# A nanobody against a PIN domain-containing protein

## The starting design

The starting design is a 125-residue nanobody set against a largely helical face of a PIN domain-containing protein from a Micrarchaeota archaeon. All structures and binding outcomes here are computed predictions, not laboratory measurements.

Target: MRKVLLDTNFLLVPYQFKVDIFTQVEELLEQAHAFIVPSGVIRELENLAKGKGKEGAAARFGIKLIRHHNPEKVESSGNVDDWILSYAKETGAIVATNDRKLRVKLKKNNVKVISLLSRSRVGVV

Starting nanobody: QVQLVESGGGLVQAGGSLRLSCAASGRIFSNTDMGWFRQAPGKEREFVAAIDGFTGDTYYADSVKGRFTISRDNAKNTVYLQMNSLKPEDTAVYYCAADFVVLSPTVDASDVDYWGQGTQVTVSS

Predicted starting complex, target first:
Amino acid sequence: MRKVLLDTNFLLVPYQFKVDIFTQVEELLEQAHAFIVPSGVIRELENLAKGKGKEGAAARFGIKLIRHHNPEKVESSGNVDDWILSYAKETGAIVATNDRKLRVKLKKNNVKVISLLSRSRVGVV
Amino acid sequence: QVQLVESGGGLVQAGGSLRLSCAASGRIFSNTDMGWFRQAPGKEREFVAAIDGFTGDTYYADSVKGRFTISRDNAKNTVYLQMNSLKPEDTAVYYCAADFVVLSPTVDASDVDYWGQGTQVTVSS
């Protein structure tokens, strides 16, 4: 079963852009897959969720999405982006992220990446 | 575009009850919260109550807890605020709010995407 790792900035998308990322990723992938969320990403969301304004709301919505979908949670350590790269290289996981610098590193290491392509659609990049 | 129309406000004696309604038209993003804020003259708009879009759990400001009850009719896309044991300090314009996210009982008005026009509640001694 293929793993799809959700990065912080990708989990902000549903509220920010009014997009159902879980449904869109499921439609995009033809094979059975499971979502995973690193503990570092959960901590980043929790910190953002304390803030006021739209980013705080997006983070709170992301936390509610995680509670609702109950993806597999994996313990991460150190820099979240570096950990994500190492995990994806070792496991073959797909990474869902909108971070341009991380995406460049992932693609150089032959990791499949899902990103927001437009105001309403995610896709493989 | 979302339109929110409040009704049910008015003048009531202390100890009395009122029931506010908010009918929503247009498309609200799935699983975001709905609720009520209020604004007394010369004061900032403050959170009153919300109902969680994912779970249906309810949240209340401390000042109304035990006296006010929020509920929702998903078929009619309508939220209600039952206000019992009303006090003069409950006097305010009550605003319906939609498309926001509560993770704690305190929500900043700047988090709200859609407001109703407001309905006046006046509680006389």

Residues are numbered sequentially along each chain, without an antibody numbering scheme. The binder's F29, N31 and T32 (CDR1), F54 (CDR2) and V101 (CDR3) gather around the target's F61. Nearby, binder aspartates pair with the target's positively charged K18, K52, K54, R60 and K64. Each variant is built on the running best, initially this design.

## V101Y

Carrying V101Y, the binder is predicted to bind far worse than the running best. The CDR3 valine nestles among the target's Y15, A57, R60, F61 and K64, and its backbone hydrogen-bonds to R60. With tyrosine, no reliable pose emerges, probably because the ring is too large for this enclosed site.

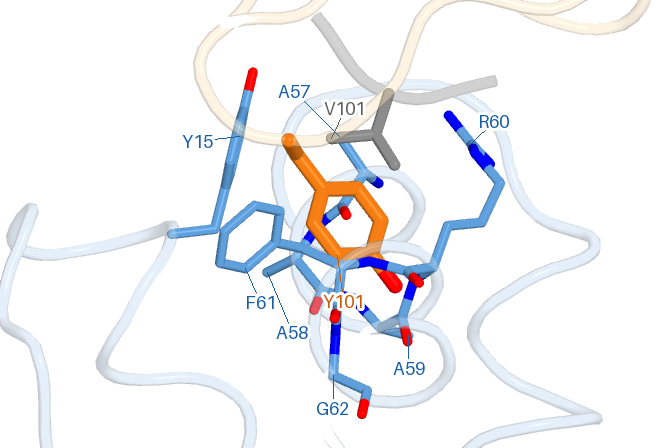
V101Y (old side chain gray, new orange) is overlaid on the earlier pose, near target residues (blue) including Y15, A57, R60 and F61. These views use one predicted model apiece and draw its polar contacts as dashes; the text follows the consensus of the predictions, so the two can differ.

## D99E and D108E

Predicted binding improves after D99E and D108E, both in CDR3. E99 keeps the aspartate's salt bridge to the target's K18 and backbone hydrogen bond to Y15. E108 still rests against the target's K52 but loses its salt bridge. Glutamate offers the same charge with longer reach, yet these contacts do not explain the gain, and neither mutation can be credited alone. Both are carried forward.

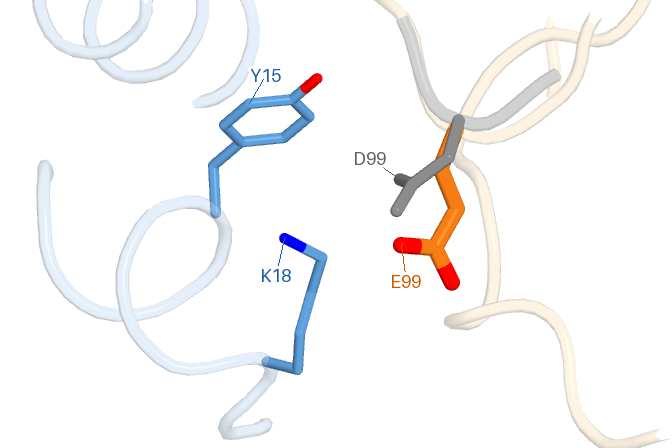
D99E is shown with the target's Y15 and K18.

## S30N

Grafting S30N onto the running best leaves its modelled grip about the same. Serine and asparagine alike only graze the target's F61, suggesting that this CDR1 side chain contributes little. The mutation is not kept.

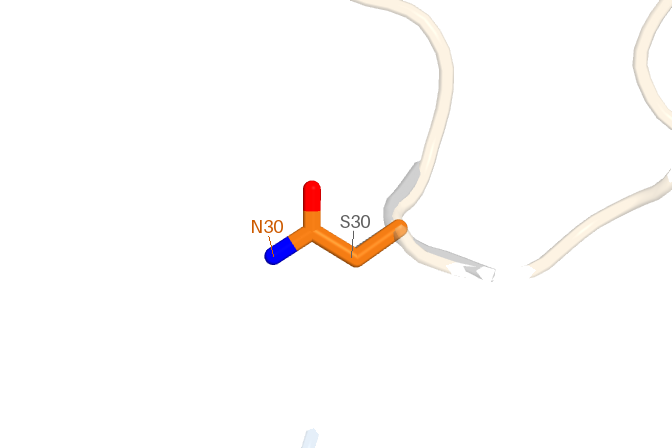
S30N is shown, with no target residue close enough to draw.

## S30N and S104T

The binder bearing S30N and S104T is expected to stick about as well as the running best. N30 again just brushes the target's F61, and position 104 in CDR3 makes no lasting contact as serine or threonine. Neither mutation is kept.

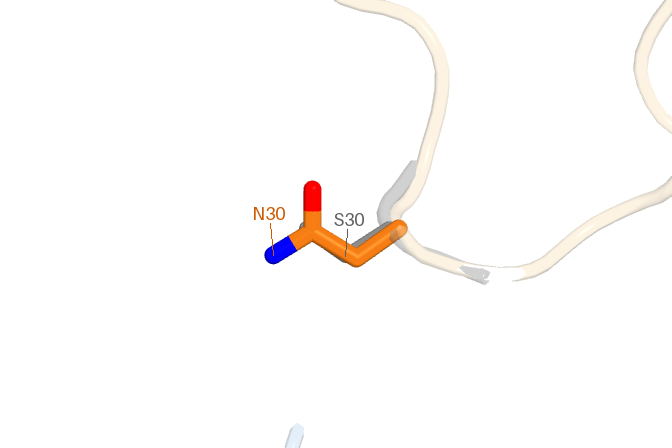
S30N is shown in the double variant, with no target residue near enough to draw.

## F54M and D111E

With F54M and D111E, the binder is predicted to bind far worse. M54 touches the same target residues as phenylalanine: F61, K64, L65 and H68. In CDR3, E111 retains the salt bridge to the target's R60 but trades a hydrogen bond to the G53 backbone for a backbone bond to Y15. The binder's V101 also loses its bond to R60. Flexible methionine may fill the site less well than a flat ring, or glutamate may displace the loop; the pair cannot be separated.

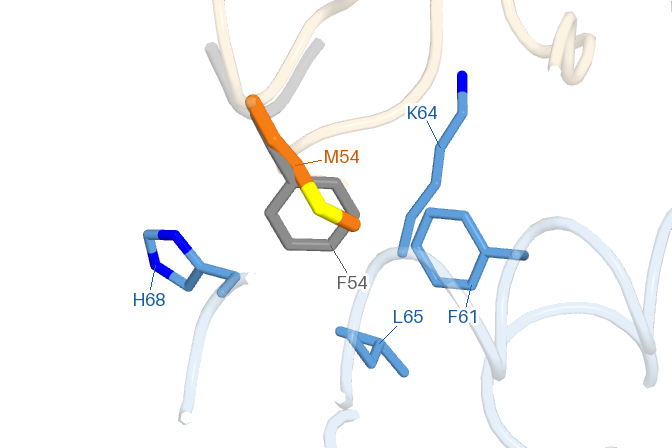
F54M is shown with the target's F61, K64, L65 and H68.

## F29S

Computed binding falls sharply after F29S. The phenylalanine lies against the target's P14, K18, V19 and F61, a mostly nonpolar patch if the lysine's hydrocarbon stem is included. The serine variant has no dependable pose, presumably because a small polar side chain cannot cover that surface.

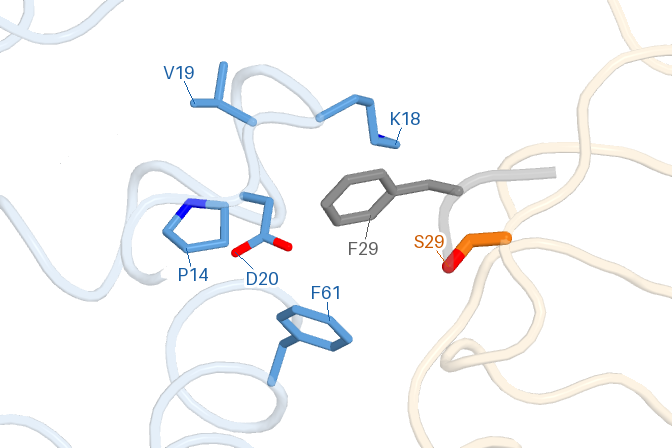
F29S is overlaid on the earlier pose, near the target's P14, K18, V19 and F61.

## F54H and D111H

Grafting F54H and D111H onto the running best greatly loosens its predicted grip, and the complex cannot be modelled with confidence. One mutation puts a more polar ring where phenylalanine meets the target's F61 and L65. The other replaces the acid paired with the target's R60 by a bulkier ring. Either or both could be responsible.

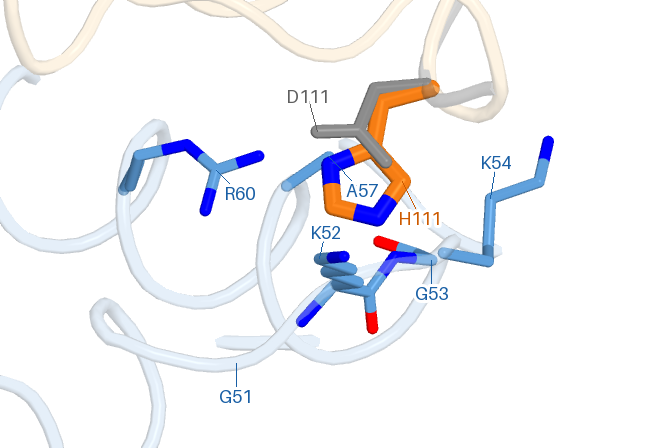
D111H is overlaid on the earlier pose, near the target's K52, G53, K54, A57 and R60.

## T32V

The binder bearing T32V is expected to stick less well than the running best. Both side chains sit against the target's Y15 and F61, so the contacts give no explanation. Since valine has nearly the same shape, threonine's hydroxyl may matter, perhaps by supporting the conformation of CDR1.

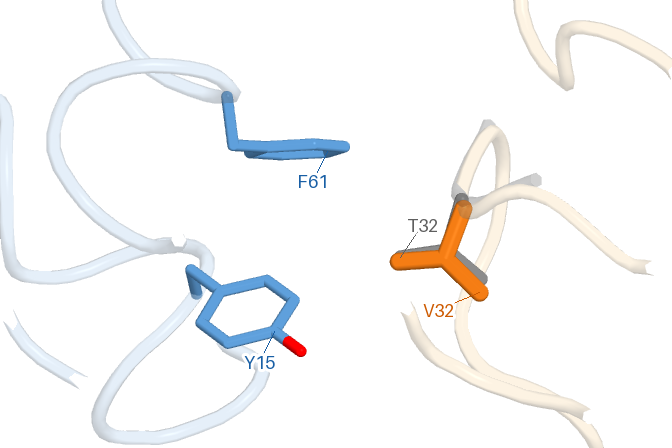
T32V is shown with the target's Y15 and F61.

## D111G

Carrying D111G, the binder is predicted to bind better than the running best. The aspartate's salt bridge to the target's R60 and hydrogen bond to the G53 backbone disappear. Instead, the G111 backbone bonds to the target's Y15, and the binder's neighbouring S110 takes over the bond to G53. Removing the side chain may let CDR3 settle more comfortably against the target. D111G joins D99E and D108E in the running best.

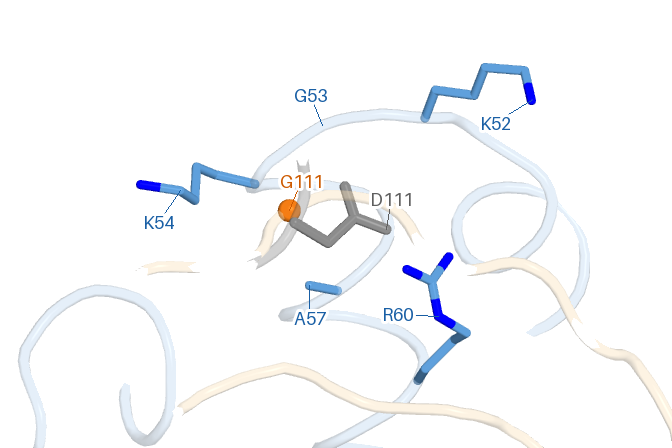
D111G is shown with the target's K52, G53, K54, A57 and R60.

## F29S and L103F

Modelled binding is much reduced after F29S and L103F. S29 merely grazes the target's K18, giving up the rest of the phenylalanine's patch. In CDR3, F103 keeps leucine's contacts with the target's R60 and I63 but not K64. Hydrogen bonds from the binder's V101 to R60 and from S110 to G53 also vanish. F29S alone was already very damaging, so the effect of L103F remains unclear.

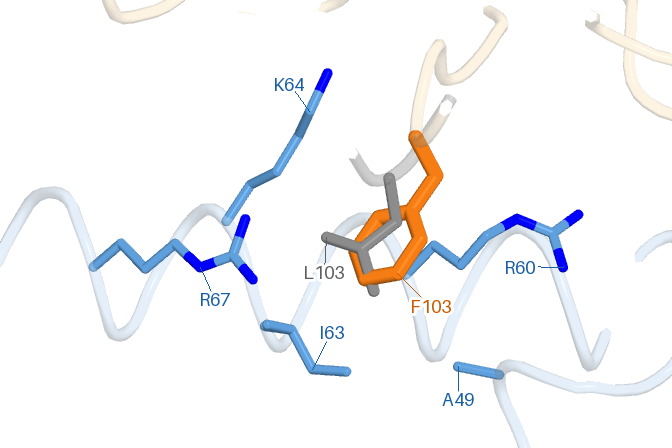
L103F is shown with the target's A49, R60, I63, K64 and R67.

## F29V and E99L

Adding F29V and E99L greatly weakens the predicted grip and leaves no trustworthy pose. Valine is nonpolar but probably too short to span the target's P14, K18, V19 and F61, while leucine cannot form glutamate's salt bridge to K18. Both losses are plausible causes, and neither is isolated.

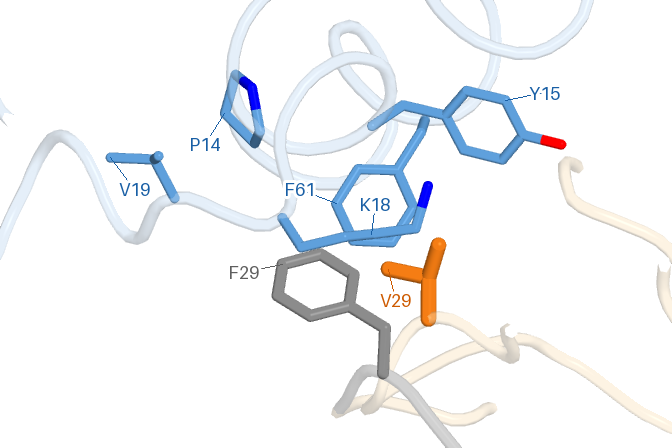
F29V is shown with the target's P14, Y15, K18, V19 and F61.

## D33A

The binder bearing D33A is expected to stick far worse than the running best. Alanine removes a CDR1 salt bridge to the target's K64, and no convincing pose remains. The binder's D52, which also pairs with that lysine, apparently cannot compensate.

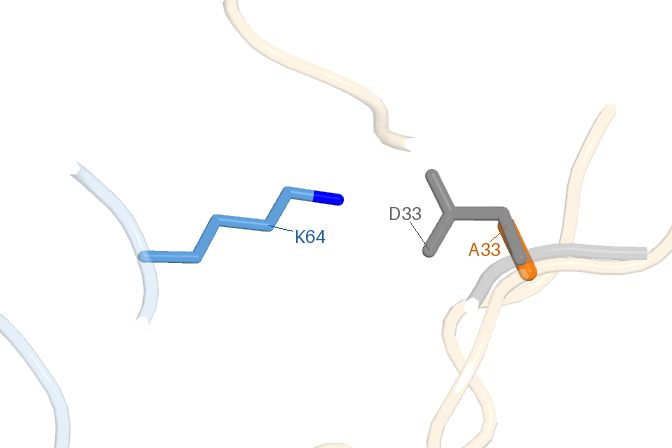
D33A is overlaid on the earlier pose, near the target's K64.

## T32F

Carrying T32F, the binder is predicted to bind far worse. The ring keeps threonine's contacts with the target's Y15 and F61 and also reaches K18. However, the binder's F29 loses the target's P14 and V19, and L103 loses K64. The added bulk seems to push neighbours out of place; like valine, phenylalanine also lacks the hydroxyl.

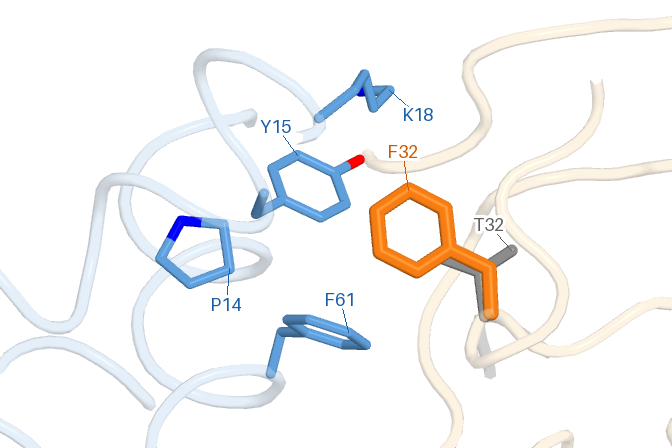
T32F is shown with the target's P14, Y15, K18 and F61.

## F29D

Computed binding drops steeply after F29D, with no credible pose. Aspartate might seem a partner for the target's K18, but it replaces a ring that also covers P14, V19 and F61. As with serine, the likely cost is lost nonpolar packing, here compounded by a charge on that patch.

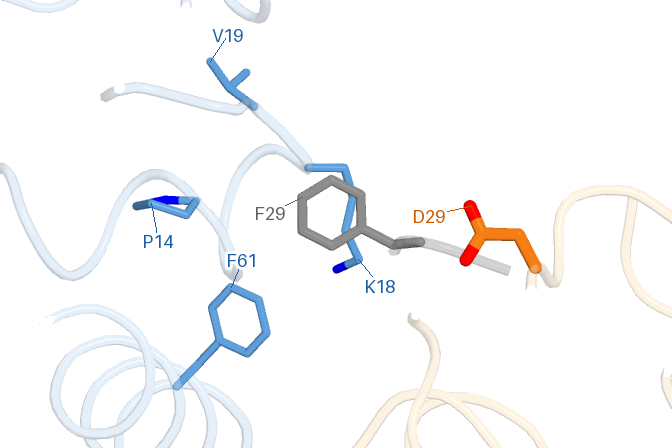
F29D is overlaid on the earlier pose, near the target's P14, K18, V19 and F61.

## G111T

Grafting G111T onto the running best leaves its predicted grip essentially unchanged. Threonine preserves the backbone hydrogen bond to the target's Y15 and adds packing against G53 and A57. Meanwhile, the binder's V101 loses its bond to R60, and both V101 and L103 lose contact with K64. These changes may cancel, suggesting that a small neutral side chain is tolerable here. Glycine stays.

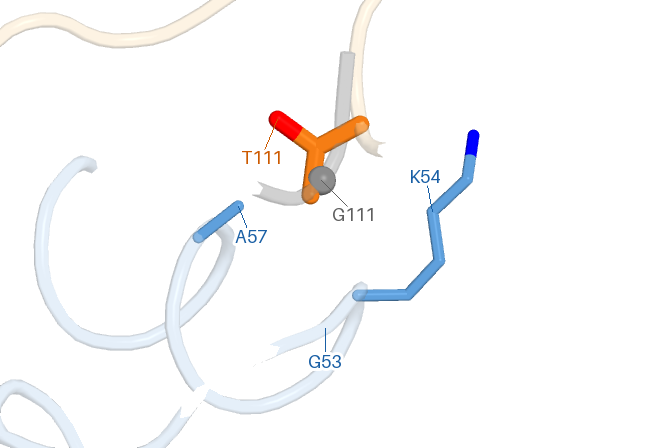
G111T is shown with the target's G53, K54 and A57.

## The final design

The best design overall carries D99E, D108E and D111G, all in CDR3. It has a confidently modelled interface and is predicted to bind far better than the start.

Final nanobody: QVQLVESGGGLVQAGGSLRLSCAASGRIFSNTDMGWFRQAPGKEREFVAAIDGFTGDTYYADSVKGRFTISRDNAKNTVYLQMNSLKPEDTAVYYCAAEFVVLSPTVEASGVDYWGQGTQVTVSS

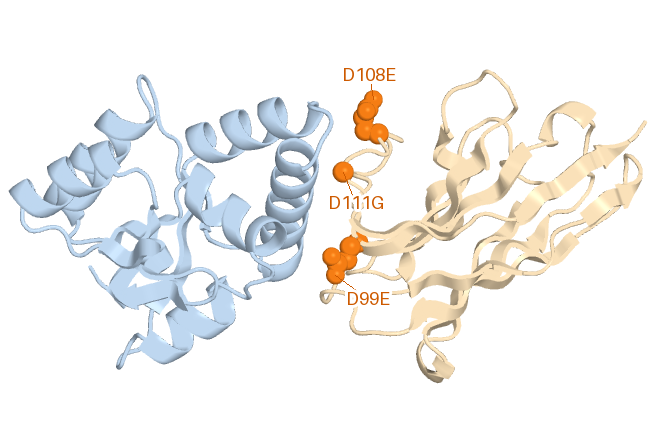
The final complex is shown with the target pale blue, the binder pale orange and the mutated side chains as orange spheres.

## What this target wants

The predictions favor close nonpolar packing around the target's Y15 and F61. On the binder, this means a large aromatic side chain at 29, threonine at 32 and a compact valine at 101. F54 and L103 extend the packing along the helix bearing the target's K64, although neither was mutated alone.

They also favor acids at particular lysines: the binder's D33 and D52 at the target's K64, E99 at K18, and D113 at K18 and K54. Only D33 was tested singly, and the benefit of E99 is inseparable from E108. Not every salt bridge helps, since position 111 does better as glycine than as aspartate and also accepts threonine. Positions 30 and 104 tolerate the conservative changes tried.

The changes to avoid, according to the predictions, are small polar or charged residues at 29, aromatic bulk at 32 or 101, and removal of the hydroxyl at 32 or the acid at 33.